The target was the YtkA-like domain-containing protein of an Acidobacteriaceae bacterium: MKALALLLCAAGILIFQEREGNFVIRFEPKAVLQANAPIPFQITVQDALQKPLIQATVSLQIETADHKDVRVYKAPAIGDGTYMAKPVFPVSGEWNVYVEVHRGGAMTGRTMQFNIPESAAP

The starting binder was a nanobody, numbered sequentially along its chain: QVQLVESGGGLVRTGGSLRLSCAASGSTFRYKTFKWYRQAPGLQREWIATIYSGGLIMYASSVEGRFTGSRENEETVYLYLNNLEPEDTAVYYCEVTLGIGRPSYWGQGTQVTVSS

This is the structural model for those sequences.
Amino acid sequence: MKALALLLCAAGILIFQEREGNFVIRFEPKAVLQANAPIPFQITVQDALQKPLIQATVSLQIETADHKDVRVYKAPAIGDGTYMAKPVFPVSGEWNVYVEVHRGGAMTGRTMQFNIPESAAP
Amino acid sequence: QVQLVESGGGLVRTGGSLRLSCAASGSTFRYKTFKWYRQAPGLQREWIATIYSGGLIMYASSVEGRFTGSRENEETVYLYLNNLEPEDTAVYYCEVTLGIGRPSYWGQGTQVTVSS
């Protein structure tokens, strides 16, 4: 990843990537992590001056570490720079959760990992 | 080698419409996410829309209601540009990503010119 990205940038072409927004993204689940139930994730977004970033377009993507299951959710605003998505993790295991924020032609993304525990055996 | 090809740009009059296409080749990844951008001369690149693998489409406020994205399949997406105005004149670019933490790929762009 890093080497490939550096190669693309180091090709001397000013690659026309989307502008970095330098937004500060924090997100966490607000319920016990479990499979097959909607899990609310609260997403708090600030600009570089630590002011709430309102009126942003926010999405949340969940993806298994092996890339075999991918789901994407809107995260509508719930007020004052806070957004909420309610993903459903269909299986237990390690999941990447990627939040992406767009505002004013700028973008920032942040990834965190979460372990979805195995449900009680039948 | 992933490659993207944009097409469908051209010269249209104010109020006209165009359909842009973006086709990816060189990857079998099922969950491709496509993004559309534009860049007018002397301005910074502007995000327009994101077309996710699951059918979700999100738009910049500047184009919502006039531009519509759609997805034909895992390799091809469209951007329908309606009610075009001279300020929509730009090179339109497509980007594809192949999952979290993986590199993105860009097309060469397609020129859209709107005359008054």

The site spanned a face of the target's strands, including V70 to K74, the adjoining loop at H67 and K68, and a separate stretch around F16. The binder's CDR1 lay along the loop and V70, CDR2 covered S59 and V72 to K74, and I100 of CDR3 rested among target Q61, E63, N96, Y98 and T111. Binder K35 formed a salt bridge with target E100, while the framework met target F16 and H102. All structures and binding outcomes here were computed, not measured.

## Positions 31 and 54

The Y31K/G54W mutant was predicted to engage the target far less strongly than the starting design. In CDR1, Y31 had lain against target K68, D69 and V70, hydrogen-bonding to the K68 backbone; G54 in CDR2 had made no steady contact. The mutant could not be placed reliably, leaving the cause open.

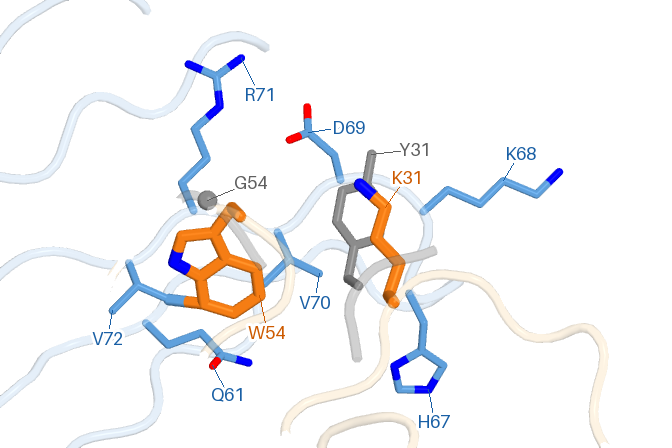
Y31K/G54W near target K68 to V72, with old side chains gray, new ones orange and target residues blue. Throughout, dashed lines are the polar contacts of just the one model drawn; some don't hold up in repeat predictions, and the text doesn't count them.

## Positions 56 and 58

Given L56E/M58F, predicted binding dropped steeply. In CDR2, L56 had covered target V72, Y73 and K74, and M58 had touched T57 and K74. No dependable pose emerged. A charge on this largely nonpolar patch, or a rigid ring replacing flexible methionine, may have fitted poorly.

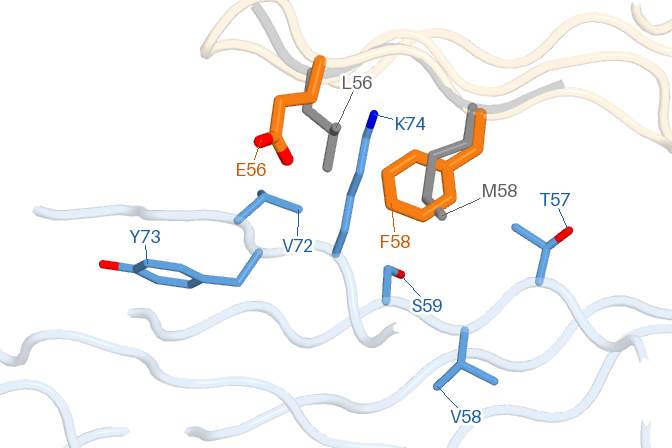
L56E/M58F beside target T57 to S59 and V72 to K74.

## Positions 31 and 102

With Y31K/R102L, predicted affinity rose, and this mutant became the working design. K31 kept only tyrosine's contact with target V70, and binder F29 left target H67. In CDR3, L102 leaned on H67 as arginine had. These contacts did not explain the gain, though Y31K was evidently tolerable without G54W and alongside R102L.

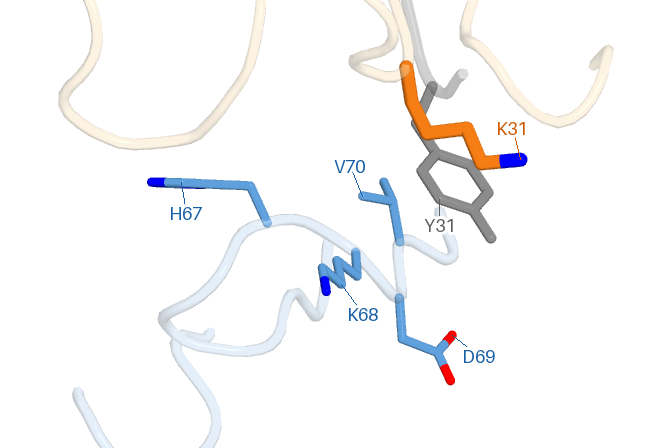
Y31K beside target H67, K68, D69 and V70.

## Positions 52, 56 and 99

The binder with Y52N/L56G/G99R fell far short of the working design in predicted binding. Y52 had hydrogen-bonded to target S59 and rested on V72, while G99 in CDR3 had only grazed target E63 and H67. No pose was convincing. Removing the L56 side chain while shrinking Y52 plausibly left too little of CDR2 against the strands.

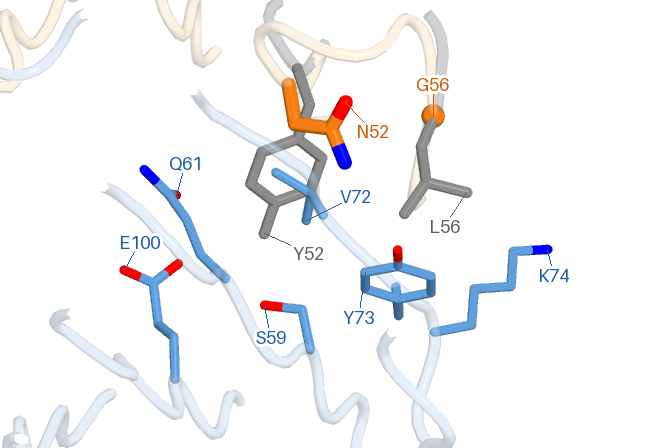
Y52N/L56G laid onto the earlier pose, near target S59 and V72 to K74.

## Positions 31 and 99

Predicted binding after K31S/G99T was worse than that of the working design. S31 still touched target V70, and T99 gained hydrogen bonds to target E63 and H67. However, binder I100 lost its backbone hydrogen bond to E63 and its contact with N96, and L102 left H67. The new bonds may have come at the expense of CDR3's existing fit.

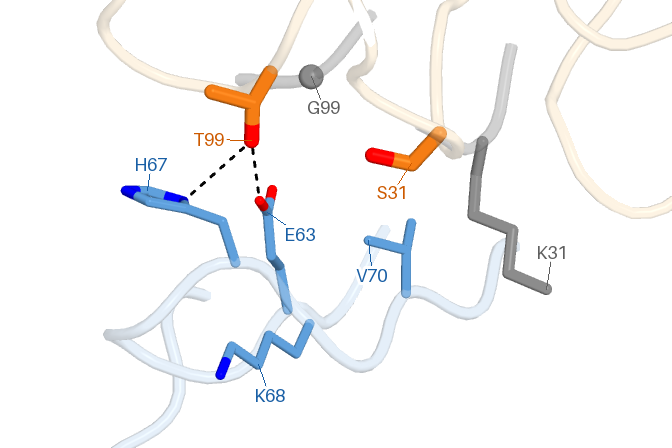
K31S/G99T near target E63, H67, K68 and V70.

## Positions 52 and 99

Of the working design and the Y52F/G99R mutant, neither was the clearly better predicted binder, so the working design stayed. F52 retained contact with target S59 and V72 without the hydroxyl's hydrogen bond, and R99 reached target H67. Binder I100 lost E63 and N96, while binder K35 and W47 gained contacts with target H102 and G104, respectively. Gains and losses may have cancelled.

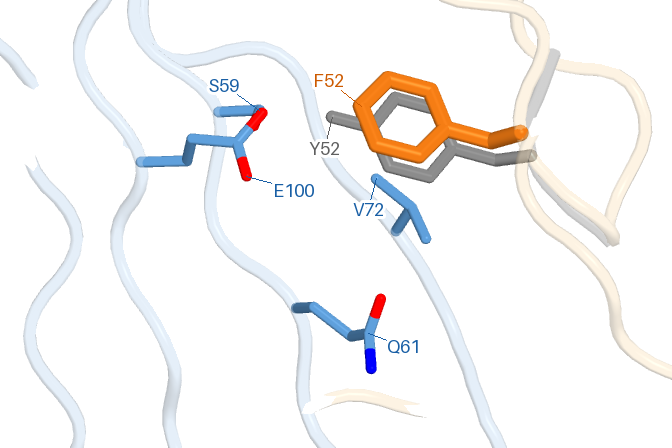
Y52F among target S59, Q61, V72 and E100.

## Positions 52 and 58

The Y52T/M58I mutant was predicted to engage the target more strongly and became the working design. Both shorter, branched side chains touched less: T52 kept target V72 but left S59, and I58 kept K74 but left T57 to S59. Binder I100 also lost target Q61.

In CDR1, however, K31 exchanged target V70 for a salt bridge with D69, and K32 hydrogen-bonded to the target's H67 backbone. A more compact CDR2 perhaps let CDR1 settle, though neither mutation could be credited alone.

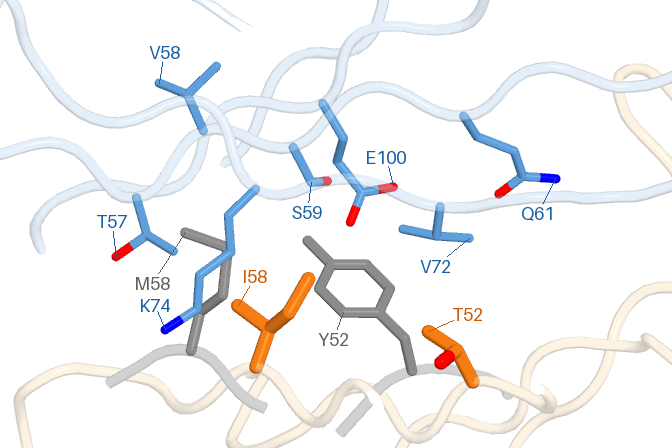
Y52T/M58I facing target T57 to S59, V72 and K74.

## Positions 30 and 31

Given R30K/K31L, predicted binding dropped. Neither arginine nor lysine at CDR1 position 30 contacted the target steadily. L31 merely brushed target K68 to V70 and could not pair with the acidic D69, making the lost salt bridge the likelier cause.

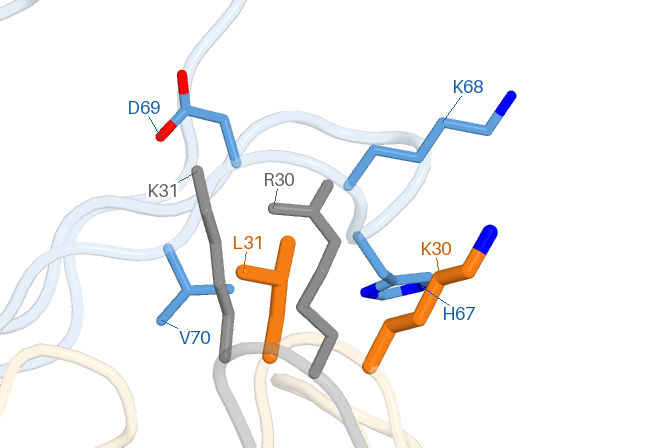
R30K/K31L near target H67 to V70, with the old binder laid onto the new pose.

## Positions 30 and 54

With R30K/G54W, predicted affinity fell sharply, and the binder had no trustworthy placement. Neither original residue had held the target, so no lost side-chain contact explained it. Replacing glycine with a large indole may have crowded CDR2 or constrained its backbone in this setting.

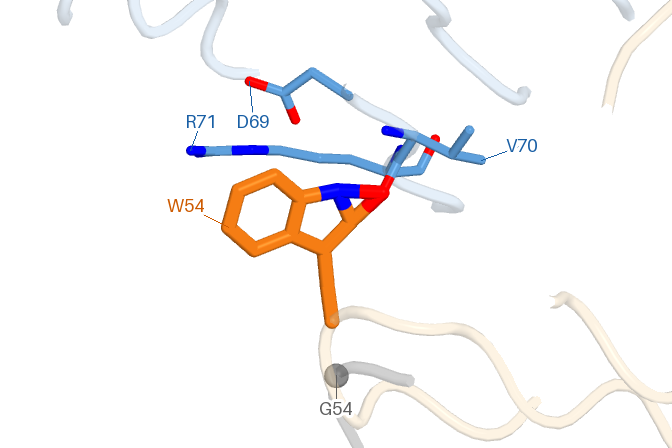
G54W near target D69, V70 and R71.

## Positions 33, 98 and 102

The binder with T33S/L98Q/L102Y was predicted to underperform the working design by a wide margin. T33 in CDR1 had skimmed target Q61 and V72, L98 in CDR3 had skimmed E63 and H67, and L102 had rested on H67. With the pose uncertain, the effects of a smaller residue at 33 and more polar ones in CDR3 could not be separated.

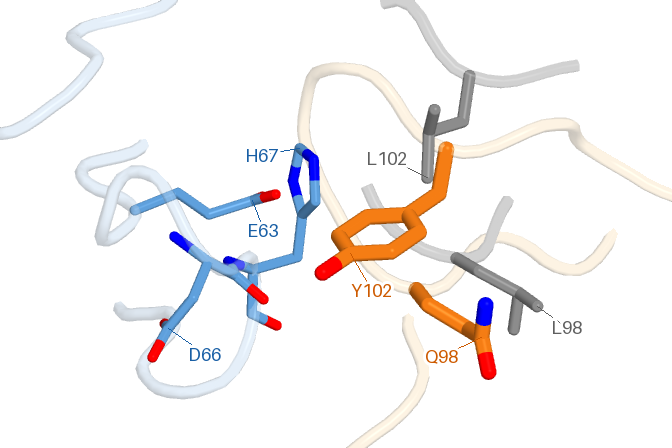
L98Q/L102Y laid onto the earlier pose, near target E63, D66 and H67.

## Positions 54 and 97

Predicted binding after G54W/T97S was far worse, with no reliable model of the complex. Like G54, T97 in CDR3 had lacked a steady target contact. Its replacement was conservative, so the recurring tryptophan seemed the more probable difficulty in this background.

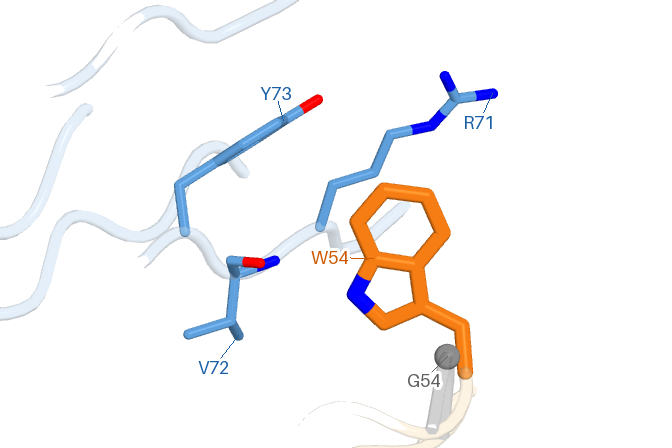
G54W laid onto the earlier pose, near target R71, V72 and Y73.

## Positions 31 and 58

Of the working design and the K31Y/I58M mutant, the working design was much the better predicted binder. These reversions removed the charge paired with target D69 and the isoleucine against target K74, and no firm pose remained. Both residues had served in the starting design, suggesting that their value depended on the rest of the binder.

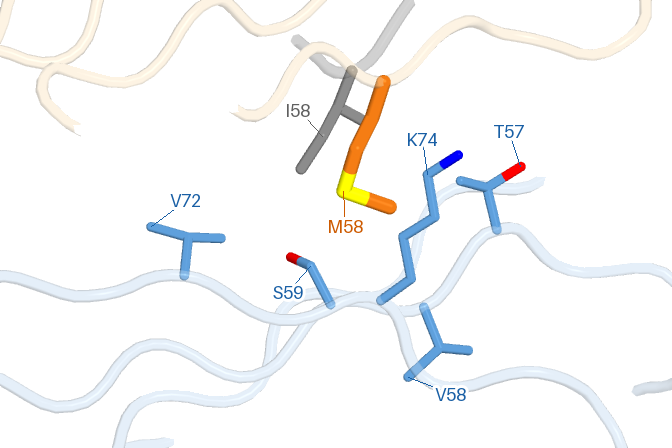
I58M near target T57 to S59, V72 and K74.

## Positions 31 and 58 again

The K31G/I58V mutant was predicted to engage the target far less strongly. The pose shifted, with V58 touching target S59 and V72 to K74, and binder E64 forming a salt bridge with K74. But G31 held nothing, binder K32 lost the target's H67 backbone, and L56 left K74. The new contacts apparently could not replace CDR1's hold.

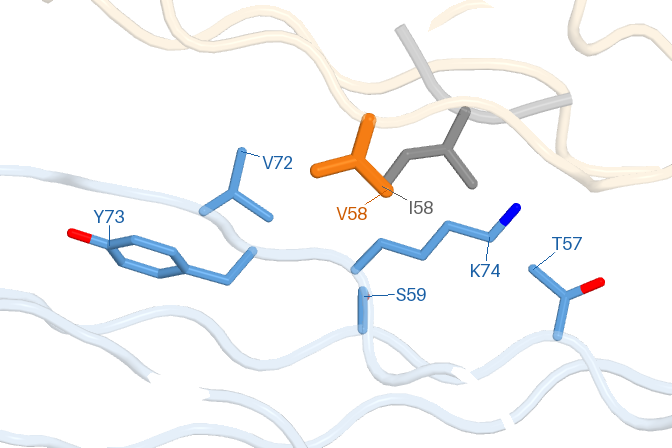
I58V near target T57, S59 and V72 to K74.

## Positions 31, 56 and 58

Given K31E/L56V/I58Q, predicted binding dropped steeply, and the pose was unresolved. Glutamate would be expected to repel target D69, which lysine had attracted. The CDR2 mutations also shortened the residue covering target V72 to K74 and made its neighbor against K74 polar. Any of these could have contributed.

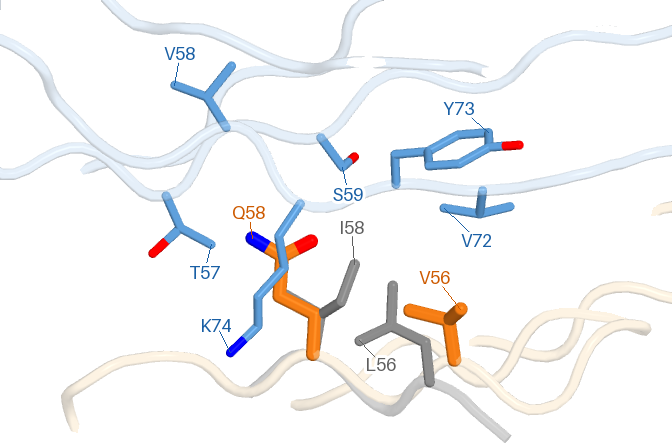
L56V/I58Q laid onto the earlier pose, near target T57 to S59 and V72 to K74.

## Positions 30, 33 and 54

With R30K/T33P/G54W, predicted affinity rose, and this mutant became the working design. P33 packed against target V72, which threonine had only skimmed. W54 lay on target R71 and hydrogen-bonded to the V70 backbone, while K30 stayed uninvolved. Binder I100 regained target Q61, and L56 left V72.

R30K/G54W had fared poorly on the same parent, so T33P made the difference between the two mutants. Proline's rigid, nonpolar ring may have seated the binder so that the indole could fit. T33P was never tried alone, leaving tryptophan's own contribution unknown.

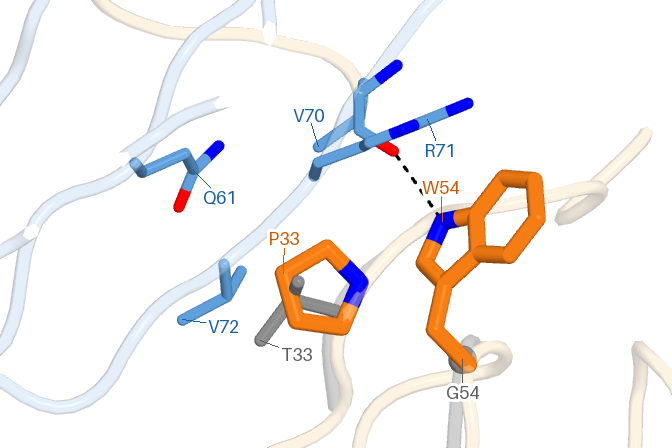
T33P/G54W against target Q61, V70, R71 and V72.

## Positions 32 and 102

The binder with K32L/L102I fell far below the working design in predicted binding and gave no credible pose. Both original residues had met target H67, K32 through a hydrogen bond to its backbone and L102 through packing. Losing lysine's donor group or moving leucine's branch point could have loosened that hold.

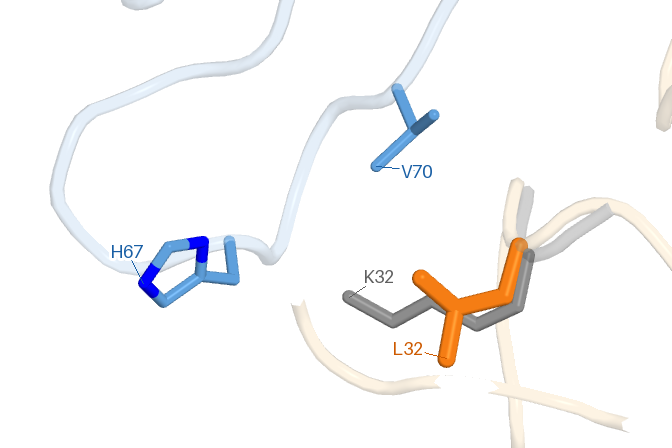
K32L near target H67 and V70.

## The resulting design

The best design combined R30K/Y31K/T33P/Y52T/G54W/M58I/R102L. It had a confidently modelled interface and was predicted to bind far better than the starting nanobody: QVQLVESGGGLVRTGGSLRLSCAASGSTFKKKPFKWYRQAPGLQREWIATITSWGLIIYASSVEGRFTGSRENEETVYLYLNNLEPEDTAVYYCEVTLGIGLPSYWGQGTQVTVSS

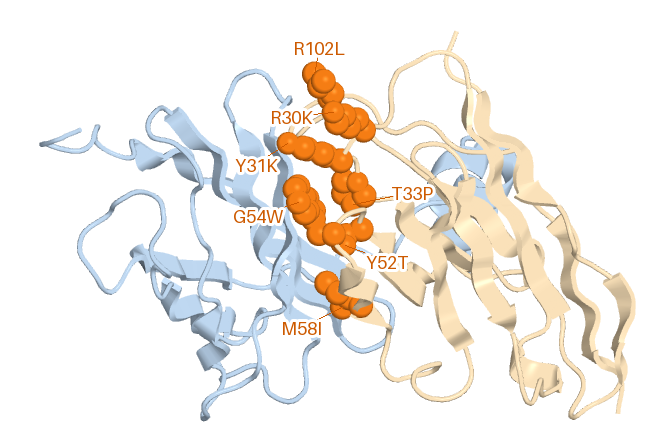
The whole final complex, with the target pale blue, the binder pale orange and side chains that differ from the start as orange spheres.

## What the target asks of a binder

The predictions favored a CDR1 with a positive side chain at 31 for target D69 and a hydrogen-bond donor at 32 for the H67 backbone. They favored compact P33 and T52 against target V72, L56 against Y73, and isoleucine at 58, although that residue made no steady contact in the final model. W54 suited target V70 and R71 only when P33 accompanied it.

In CDR3, they favored nonpolar I100 among target Q61, E63, N96, Y98 and T111, with its backbone bonded to E63, and leucine at 102 against H67. Untested supporting contacts included binder K35 with target E100, binder W47 with target T57 and H102, and binder Y37, Q39, Q44 and R45 along target L14 to R19.

The predictions disfavored replacing K31 once its salt bridge had formed, shrinking or charging L56, and adding W54 without P33. Side chains at 99 brought no net gain and coincided with a looser hold by I100. Because every mutant carried several mutations, these preferences apply most securely to the combinations tried.